Student: A serine near the start of a helix, with methionines close by, marks this site on a carrier domain-containing protein from Nitrobacteraceae.

The target sequence is: MQGTDATVQNKILALVESILAQNAMPGGVKPDTRLADAGLTSMEMVNLMLGVEALFDMTLPQSDITPENFMSVETIERLVLSRLQKQAA

The starting nanobody is: EVQLVESGGGLVQPGGSLRLSCAASGRTLSDFDTAWYRQAPGKGRELVAGIDTGGSTKYADSVKGRFTISRDNAKNTLYLQMNSLRPEDTAVYYCAASEPLADDSGRYGYAVYVYWGQGTLVTVSS

Predicted structure:
Amino acid sequence: MQGTDATVQNKILALVESILAQNAMPGGVKPDTRLADAGLTSMEMVNLMLGVEALFDMTLPQSDITPENFMSVETIERLVLSRLQKQAA
Amino acid sequence: EVQLVESGGGLVQPGGSLRLSCAASGRTLSDFDTAWYRQAPGKGRELVAGIDTGGSTKYADSVKGRFTISRDNAKNTLYLQMNSLRPEDTAVYYCAASEPLADDSGRYGYAVYVYWGQGTLVTVSS
């Protein structure tokens, strides 16, 4: 793994799976699955964003909420890790 | 741009009721997925109730049967009727309106733009 913590990715996967389950949607998302293909709406994406903030005790400015950053679990993981590195530095 | 202003919060005894209002200006709320979120001290914001552009509603399990979300398009206002209030409902309640954010090529990804109100405090205390 390119320096990523498997716990971080697994937490984000679990969050996405939880949101899908709450909306009676199929699970089985992989880290590189495009979340557009999983059927999340804008309301579910707000919930995902807020869930990430709560899981990792961070605040994500609107400038971080981009299609590129929220395309998949893997890209969200990279955003989180980038923010955690800035906090630790 | 849309501006959201919440009102109707206050102090209420357990078992009581409050009705929250979220008045919107600038744009029509029916163009957005709209929701009430709440944030208790030391916790993140959590969904309470939402209503999408098509009018479909959803509720957090903790509030089902007690809270009702509604939207009055003529008044451009989102409401939350809260009945059978409990101390654990104590929080700042936020109105939110969200829409998909397009990328540089005009495709909608899974980013959203979220407009938030300032919040209204609900305290449920015996």

Tutor: That is target Ser42. Numbering runs sequentially along each chain, not by an antibody scheme, and all replacements are in the binder. Every structure and change in binding here is predicted rather than measured.

Student: If we change Ser98 to Ile and Val112 to Pro, both in CDR3, is the binder stronger or weaker?

Tutor: Stronger, by prediction, so this becomes the running best. Position 98 trades a hydrogen bond to target Ser42 for packing against Ser42, Met43 and Val46. Pro112 gives up a backbone hydrogen bond to target Gln62 and rests on Met45 and Val46. Covering this greasy patch probably outweighs the lost bonds, though neither replacement can take sole credit.

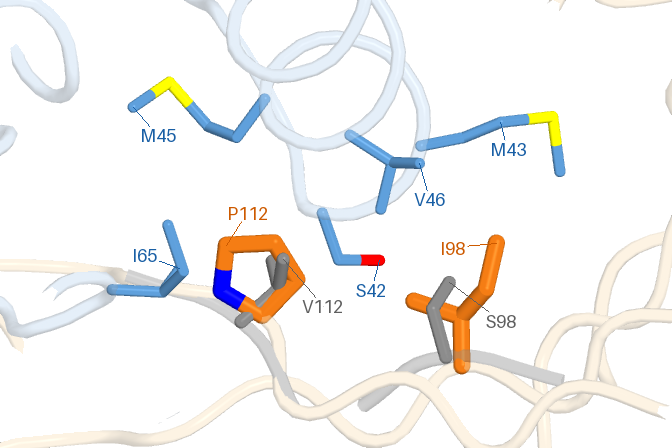
Ser98 to Ile and Val112 to Pro, with old side chains gray, new ones orange, and target residues including Ser42, Met45 and Val46 blue. Here and below, any dashes link polar atoms that lie close in one sampled model; the description keeps to bonds found in a majority of the models.

Student: Relative to the running best, is Asp33 to Arg with Tyr113 to Asn tighter or looser?

Tutor: Looser, as modelled. In CDR1, Arg33 keeps the hydrogen bond to target Ser42 and reaches Thr41 and Met43. In CDR3, Asn113 swaps packing on target Gln62 for a hydrogen bond, while Ala111 loses target Pro67. Added contacts need not mean improvement.

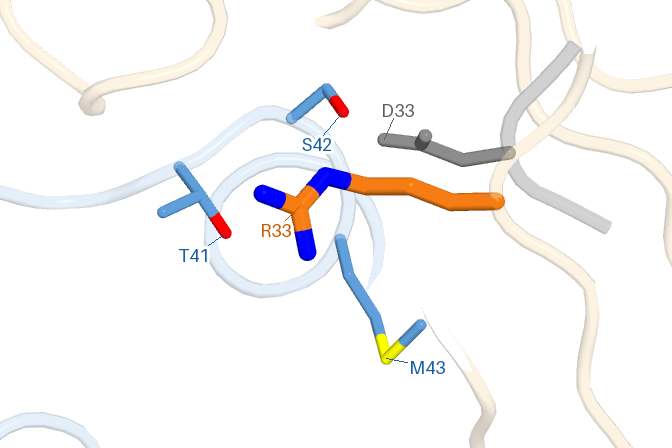
Asp33 to Arg beside target Thr41, Ser42 and Met43.

Student: After Ala111 to Gly and Pro112 to Val, how well does it bind?

Tutor: Probably about as well, the prediction says, so neither is kept. Gly111 only grazes the target loop from Ile65 to Pro67, and Val112 leaves target Met45 and Val46. The restored backbone bond to target Gln62 may compensate.

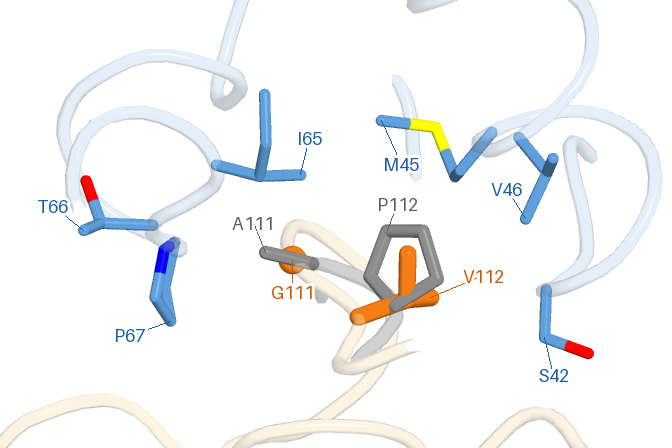
Ala111 to Gly and Pro112 to Val near target Met45, Val46 and Pro67.

Student: Would Pro100 to Leu make a stronger or weaker binder?

Tutor: Stronger in the prediction, and it is kept. Proline hardly reaches target Ser42, whereas leucine packs against it. Binder Asp33 also settles on that serine, and binder Asp103 and Tyr108 on target Pro67, suggesting that CDR3 seats better.

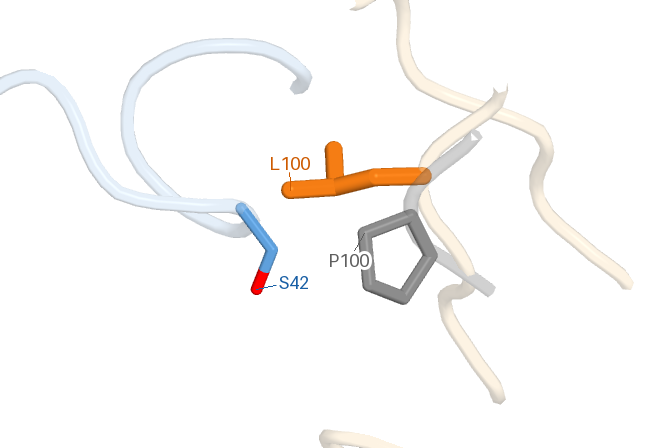
Pro100 to Leu beside target Ser42.

Student: Is Leu101 to Ile with Tyr110 to Leu tighter or looser?

Tutor: Neither; predicted affinity matches the running best, which stands. Ile101 gains packing on target Pro67 while position 110 loses target Ala36, possibly an even trade.

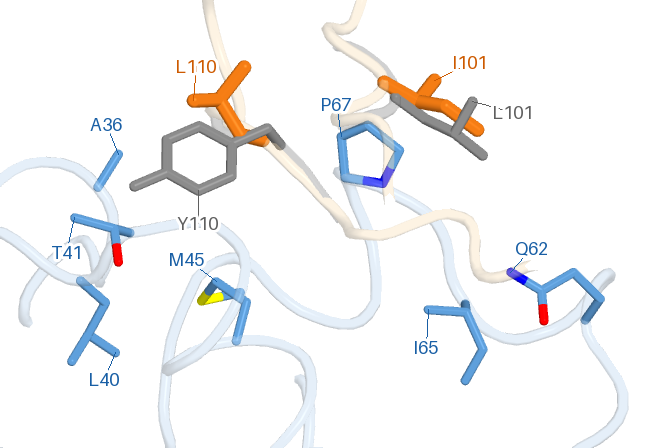
Leu101 to Ile and Tyr110 to Leu near target Ala36, Met45 and Pro67.

Student: How well does it bind after Tyr108 to Gly?

Tutor: About as well, as computed, so it is not adopted. The ring's packing on target Pro67, Glu68 and Met71 disappears, while binder Leu101 picks up Pro67. The ring seems dispensable.

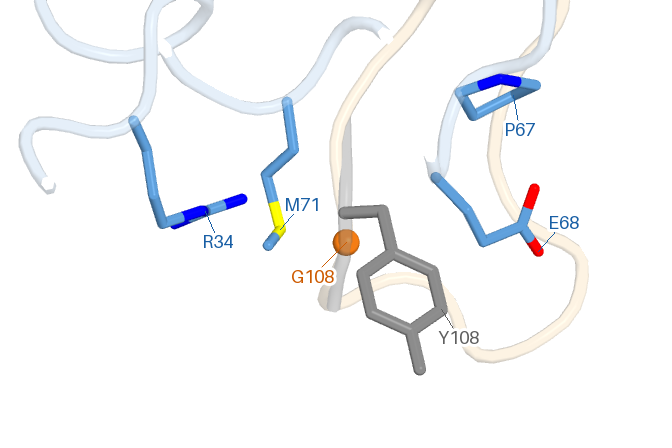
Tyr108 to Gly near target Pro67, Glu68 and Met71.

Student: Would Ile98 to Phe be stronger or weaker?

Tutor: Weaker, by prediction. Phenylalanine keeps target Met43 and Val46 but loses Ser42, and the binder's framework residues Tyr37 and Trp116 come off Val46. The ring may be too bulky for its neighbours to stay close.

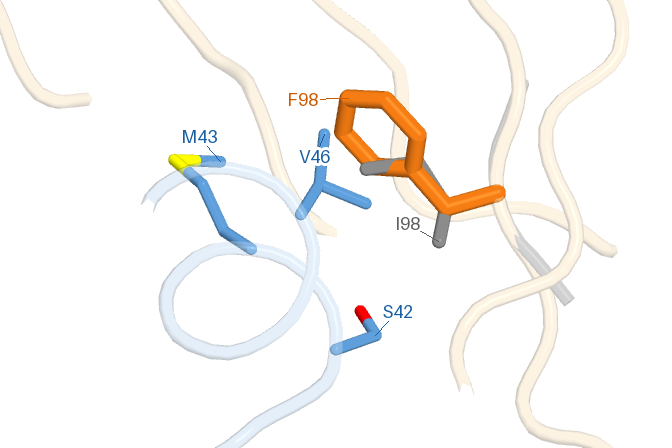
Ile98 to Phe against target Ser42, Met43 and Val46.

Student: Tighter or looser with Glu99 to Arg, Tyr108 to Gly and Tyr110 to Leu?

Tutor: Tighter, as modelled, and all three carry forward. Position 99 has no lasting target contact either way, Gly108 sheds the ring's contacts, and Leu110 holds target Ala36. Binder Leu100 gains target Met45, and binder Leu101 gains target Pro67. The loop may settle better, or positive charge may suit this acidic target; the trial does not isolate a cause.

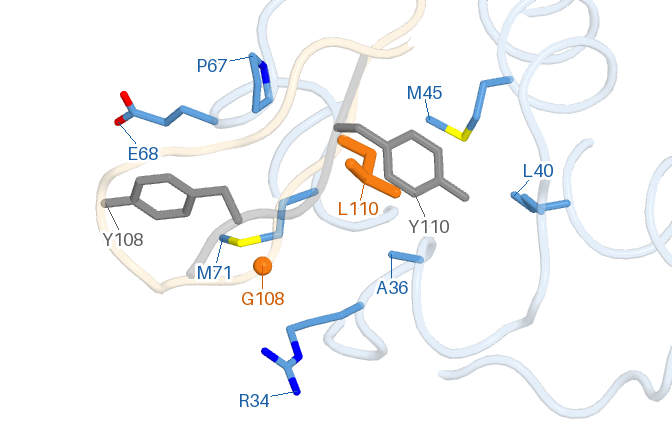
Tyr108 to Gly and Tyr110 to Leu near target Ala36, Pro67 and Glu68.

Student: After Gly50 to Val, Arg107 to His and Leu110 to Val, how well does it bind?

Tutor: Far less well, the prediction suggests. Val50 in CDR2 gains target Met43 and Val110 adds target Met45, but His107 loses arginine's salt bridge to target Glu68. That charge pair may matter more than the extra packing.

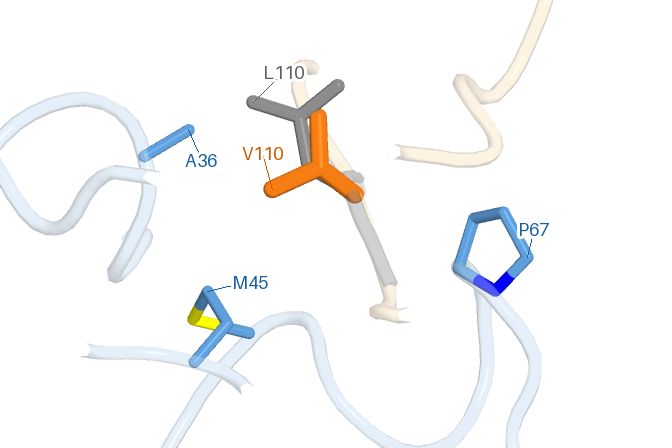
Leu110 to Val near target Ala36, Met45 and Pro67.

Student: Stronger or weaker with Asp52 to Ile, Arg107 to Gly and Ala111 to Trp?

Tutor: Much weaker, as computed. Position 52 in CDR2 still only brushes target Met43. Trp111 adds a hydrogen bond to the backbone of target Ile65, but the bridge to target Glu68 goes and binder Leu101 leaves target Pro67. Lost charge and added bulk are both plausible causes.

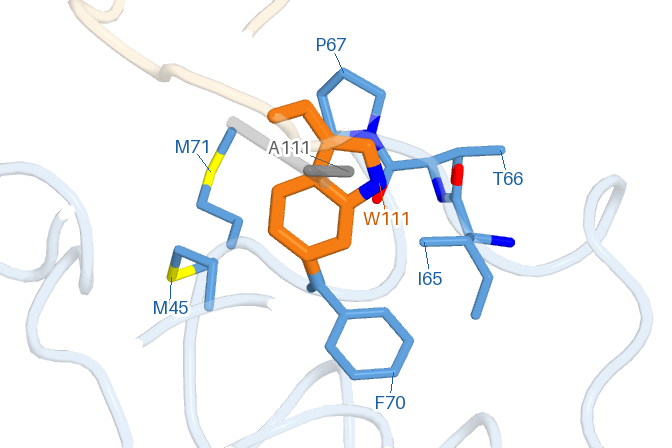
Ala111 to Trp against target Ile65, Thr66 and Pro67.

Student: Is the variant with Thr34 to Ile, Arg107 to Leu and Pro112 to Leu tighter or looser?

Tutor: Far looser, by prediction. Binder position 34, in CDR1, remains marginal to the interface. Leu107 loses both the bridge to target Glu68 and a backbone hydrogen bond to target Arg34. Leu112 bonds to target Gln62 but loses Met49, and neighbouring Ala111 slips off target Ile65 and Thr66.

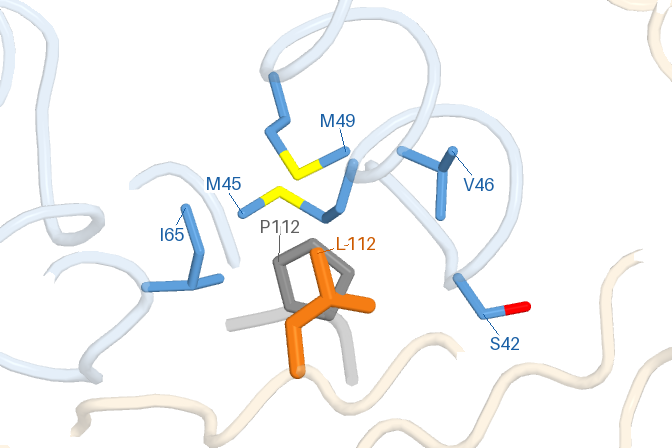
Pro112 to Leu among target Met45, Val46, Met49 and Ile65.

Student: How does it bind after Arg99 to Lys, Arg107 to Leu and Leu110 to Ala?

Tutor: Probably less well, as modelled. Lys99 stays clear of the target, Leu107 cannot pair with target Glu68, and Ala110 seems too short to pack on target Ala36. Either loss could contribute.

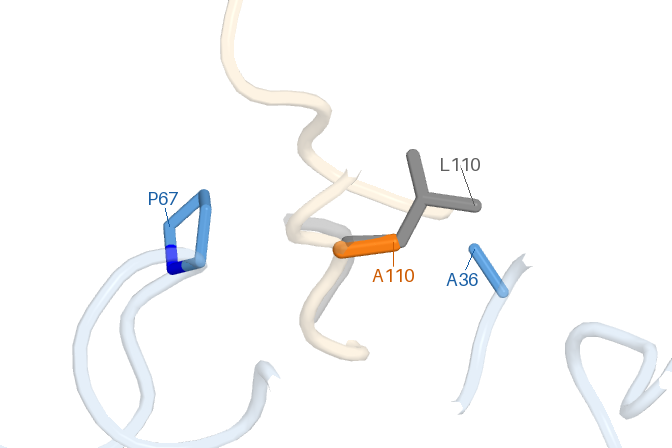
Leu110 to Ala near target Ala36 and Pro67.

Student: Would Asp52 to Val with Pro112 to Trp be stronger or weaker?

Tutor: Much weaker is the prediction. Val52 gains target Met43 and Trp112 reaches target Phe70, but binder Asp33 and Ile98 lose packing on target Ser42, and binder Leu100 leaves target Met45. The large ring may prop the interface open.

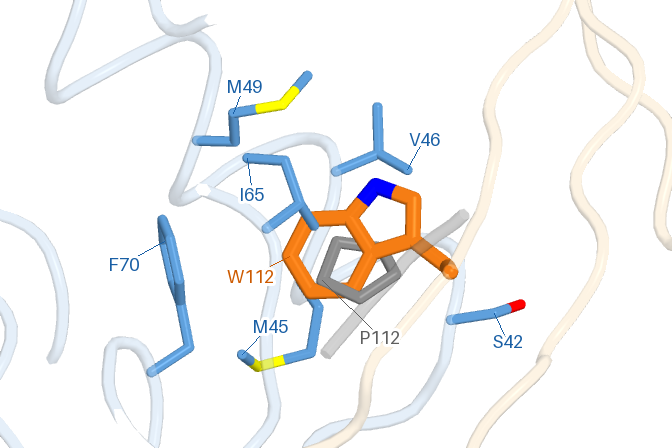
Pro112 to Trp among target Met45, Met49, Ile65 and Phe70.

Student: Tighter or looser with Leu100 to Pro and Leu110 to Tyr?

Tutor: Far looser, as computed. Tyr110 still meets target Ala36, while Pro100 keeps target Ser42 but loses Met45. Given leucine's earlier gain on its own, position 100 is the likelier cause.

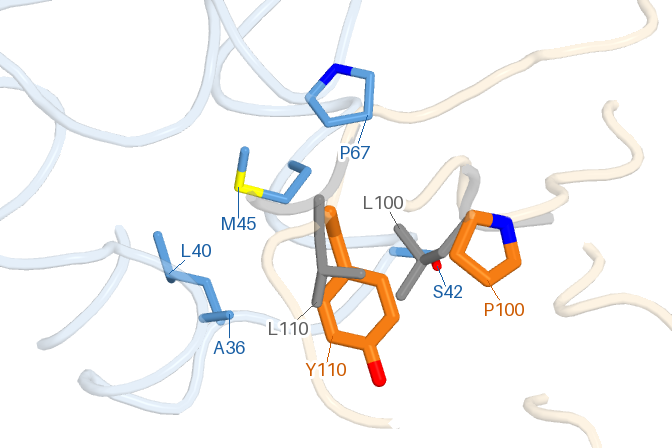
Leu100 to Pro and Leu110 to Tyr near target Ala36, Ser42 and Met45.

Student: After Asp33 to Glu, Leu100 to Arg and Leu101 to Phe, how well does it bind?

Tutor: It is expected to bind far less well. Glu33 bonds to the backbone of target Met43 instead of Ser42, Arg100 gives up packing on target Ser42 and Met45, and Phe101 leaves target Pro67. A charged side chain probably substitutes poorly for leucine against methionine.

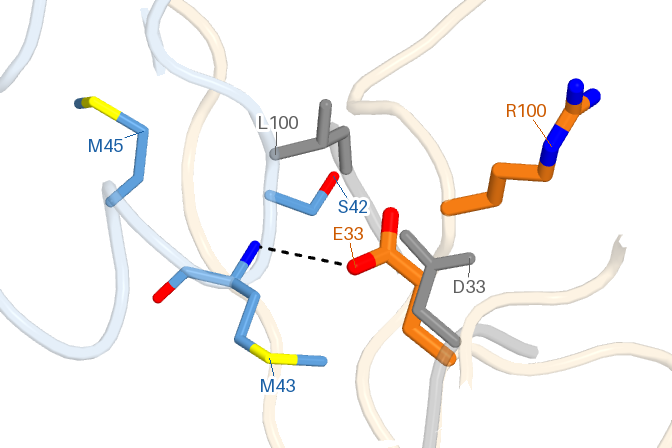
Asp33 to Glu and Leu100 to Arg near target Ser42, Met43 and Met45.

Student: Would Ala111 to Tyr be stronger or weaker?

Tutor: Much weaker, by prediction. Tyrosine meets the same target residues, Ile65, Thr66 and Pro67, but binder Leu101 loses Pro67 and binder Pro112 loses target Met49. This lone replacement suggests room for a methyl group but not a ring.

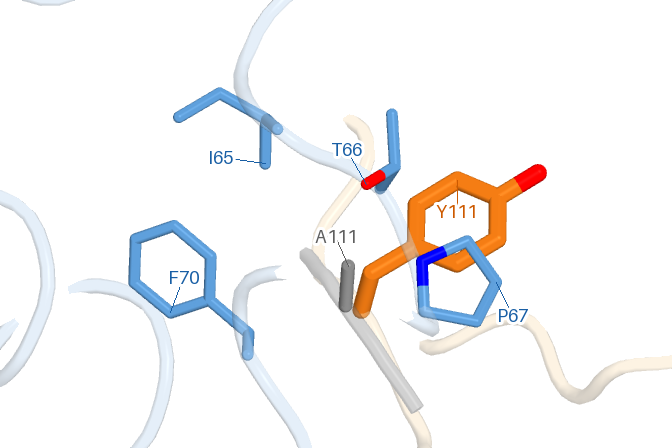
Ala111 to Tyr against target Ile65, Thr66, Pro67 and Phe70.

Student: Is Tyr113 to His tighter or looser?

Tutor: Neither; modelled affinity is comparable, and tyrosine stays. The smaller histidine only skims target Gln62, so tyrosine's packing there seems to add little.

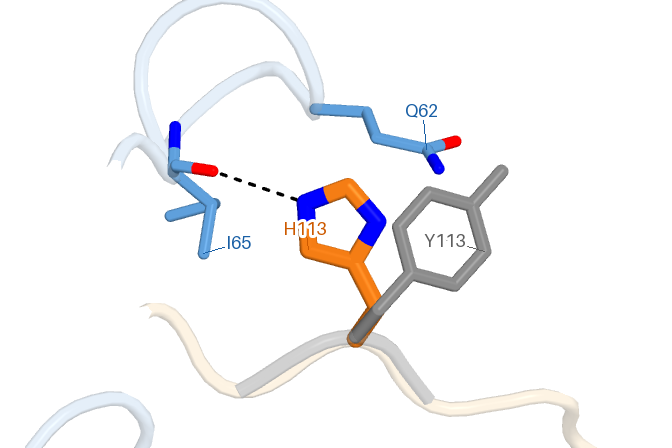
Tyr113 to His beside target Gln62 and Ile65.

Student: How does it bind after Ile98 to Lys, Asp103 to Gly and Pro112 to Ile?

Tutor: Far less well, as predicted. The binder cannot be placed reliably, so no new contacts explain this. Putting a charge where isoleucine covers target Met43 and Val46 is one possible cause.

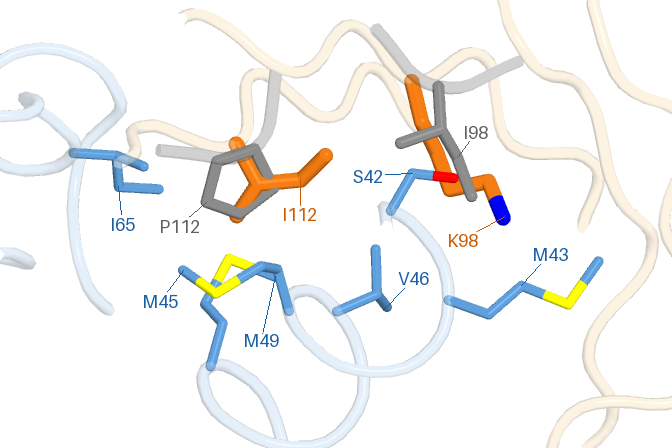
Ile98 to Lys and Pro112 to Ile with target Met43, Met45 and Val46.

Student: Would Asp33 to Gln be stronger or weaker?

Tutor: Weaker, as computed. Glutamine still touches target Ser42 but loses the hydrogen bond, and binder Asp103 leaves target Pro67. The short carboxylate appears better placed for the serine's hydroxyl.

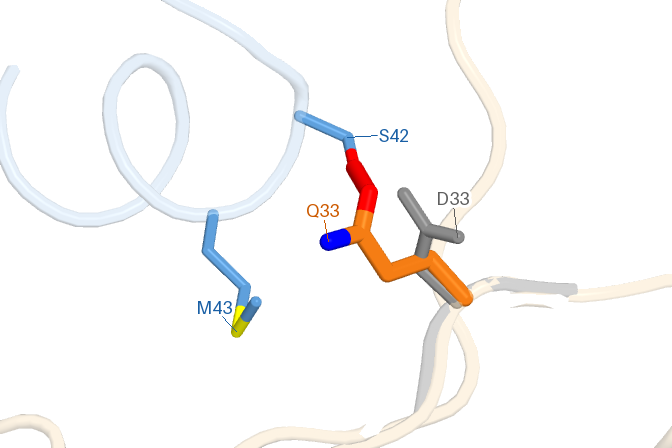
Asp33 to Gln beside target Ser42 and Met43.

Student: Which design is best overall?

Tutor: The one carrying Ser98 to Ile, Glu99 to Arg, Pro100 to Leu, Tyr108 to Gly, Tyr110 to Leu and Val112 to Pro. It is predicted to bind far better than the start, with a confidently modelled interface.

Its sequence is: EVQLVESGGGLVQPGGSLRLSCAASGRTLSDFDTAWYRQAPGKGRELVAGIDTGGSTKYADSVKGRFTISRDNAKNTLYLQMNSLRPEDTAVYYCAAIRLLADDSGRGGLAPYVYWGQGTLVTVSS

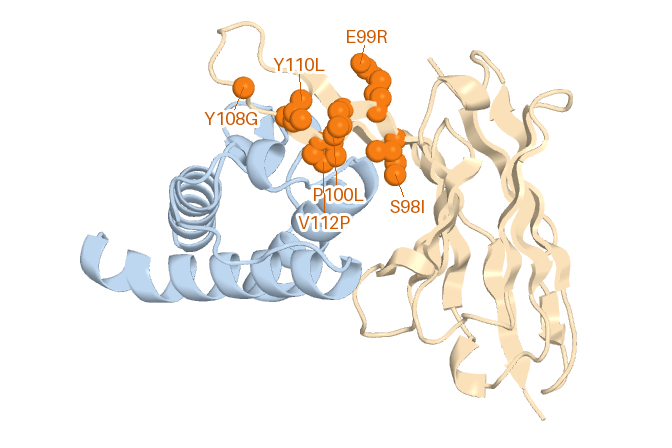
The whole final complex, target pale blue and binder pale orange, with side chains that differ from the start as orange spheres.

Student: So what does this target want from a binder?

Tutor: The predictions favor moderately sized nonpolar side chains, binder Ile98, Leu100 and Pro112, over target Ser42, Met43, Met45, Val46 and Met49. Beside them, small Ala111 fits the target loop around Pro67, and Leu110 covers target Ala36.

They also favor polar partners around that patch: binder Asp33 for target Ser42, and binder Arg107 for target Glu68, although that arginine is only ever replaced alongside other residues. Binder Tyr37 bonds to target Asn47 and binder Lys58 pairs with target Glu44, but neither is tested. Binder positions 108 and 113 look tolerant.

The changes to avoid are aromatic bulk at binder positions 98 and 111, and probably also bulk at 112, charge at 98 or 100, and loss of the positive charge at 107.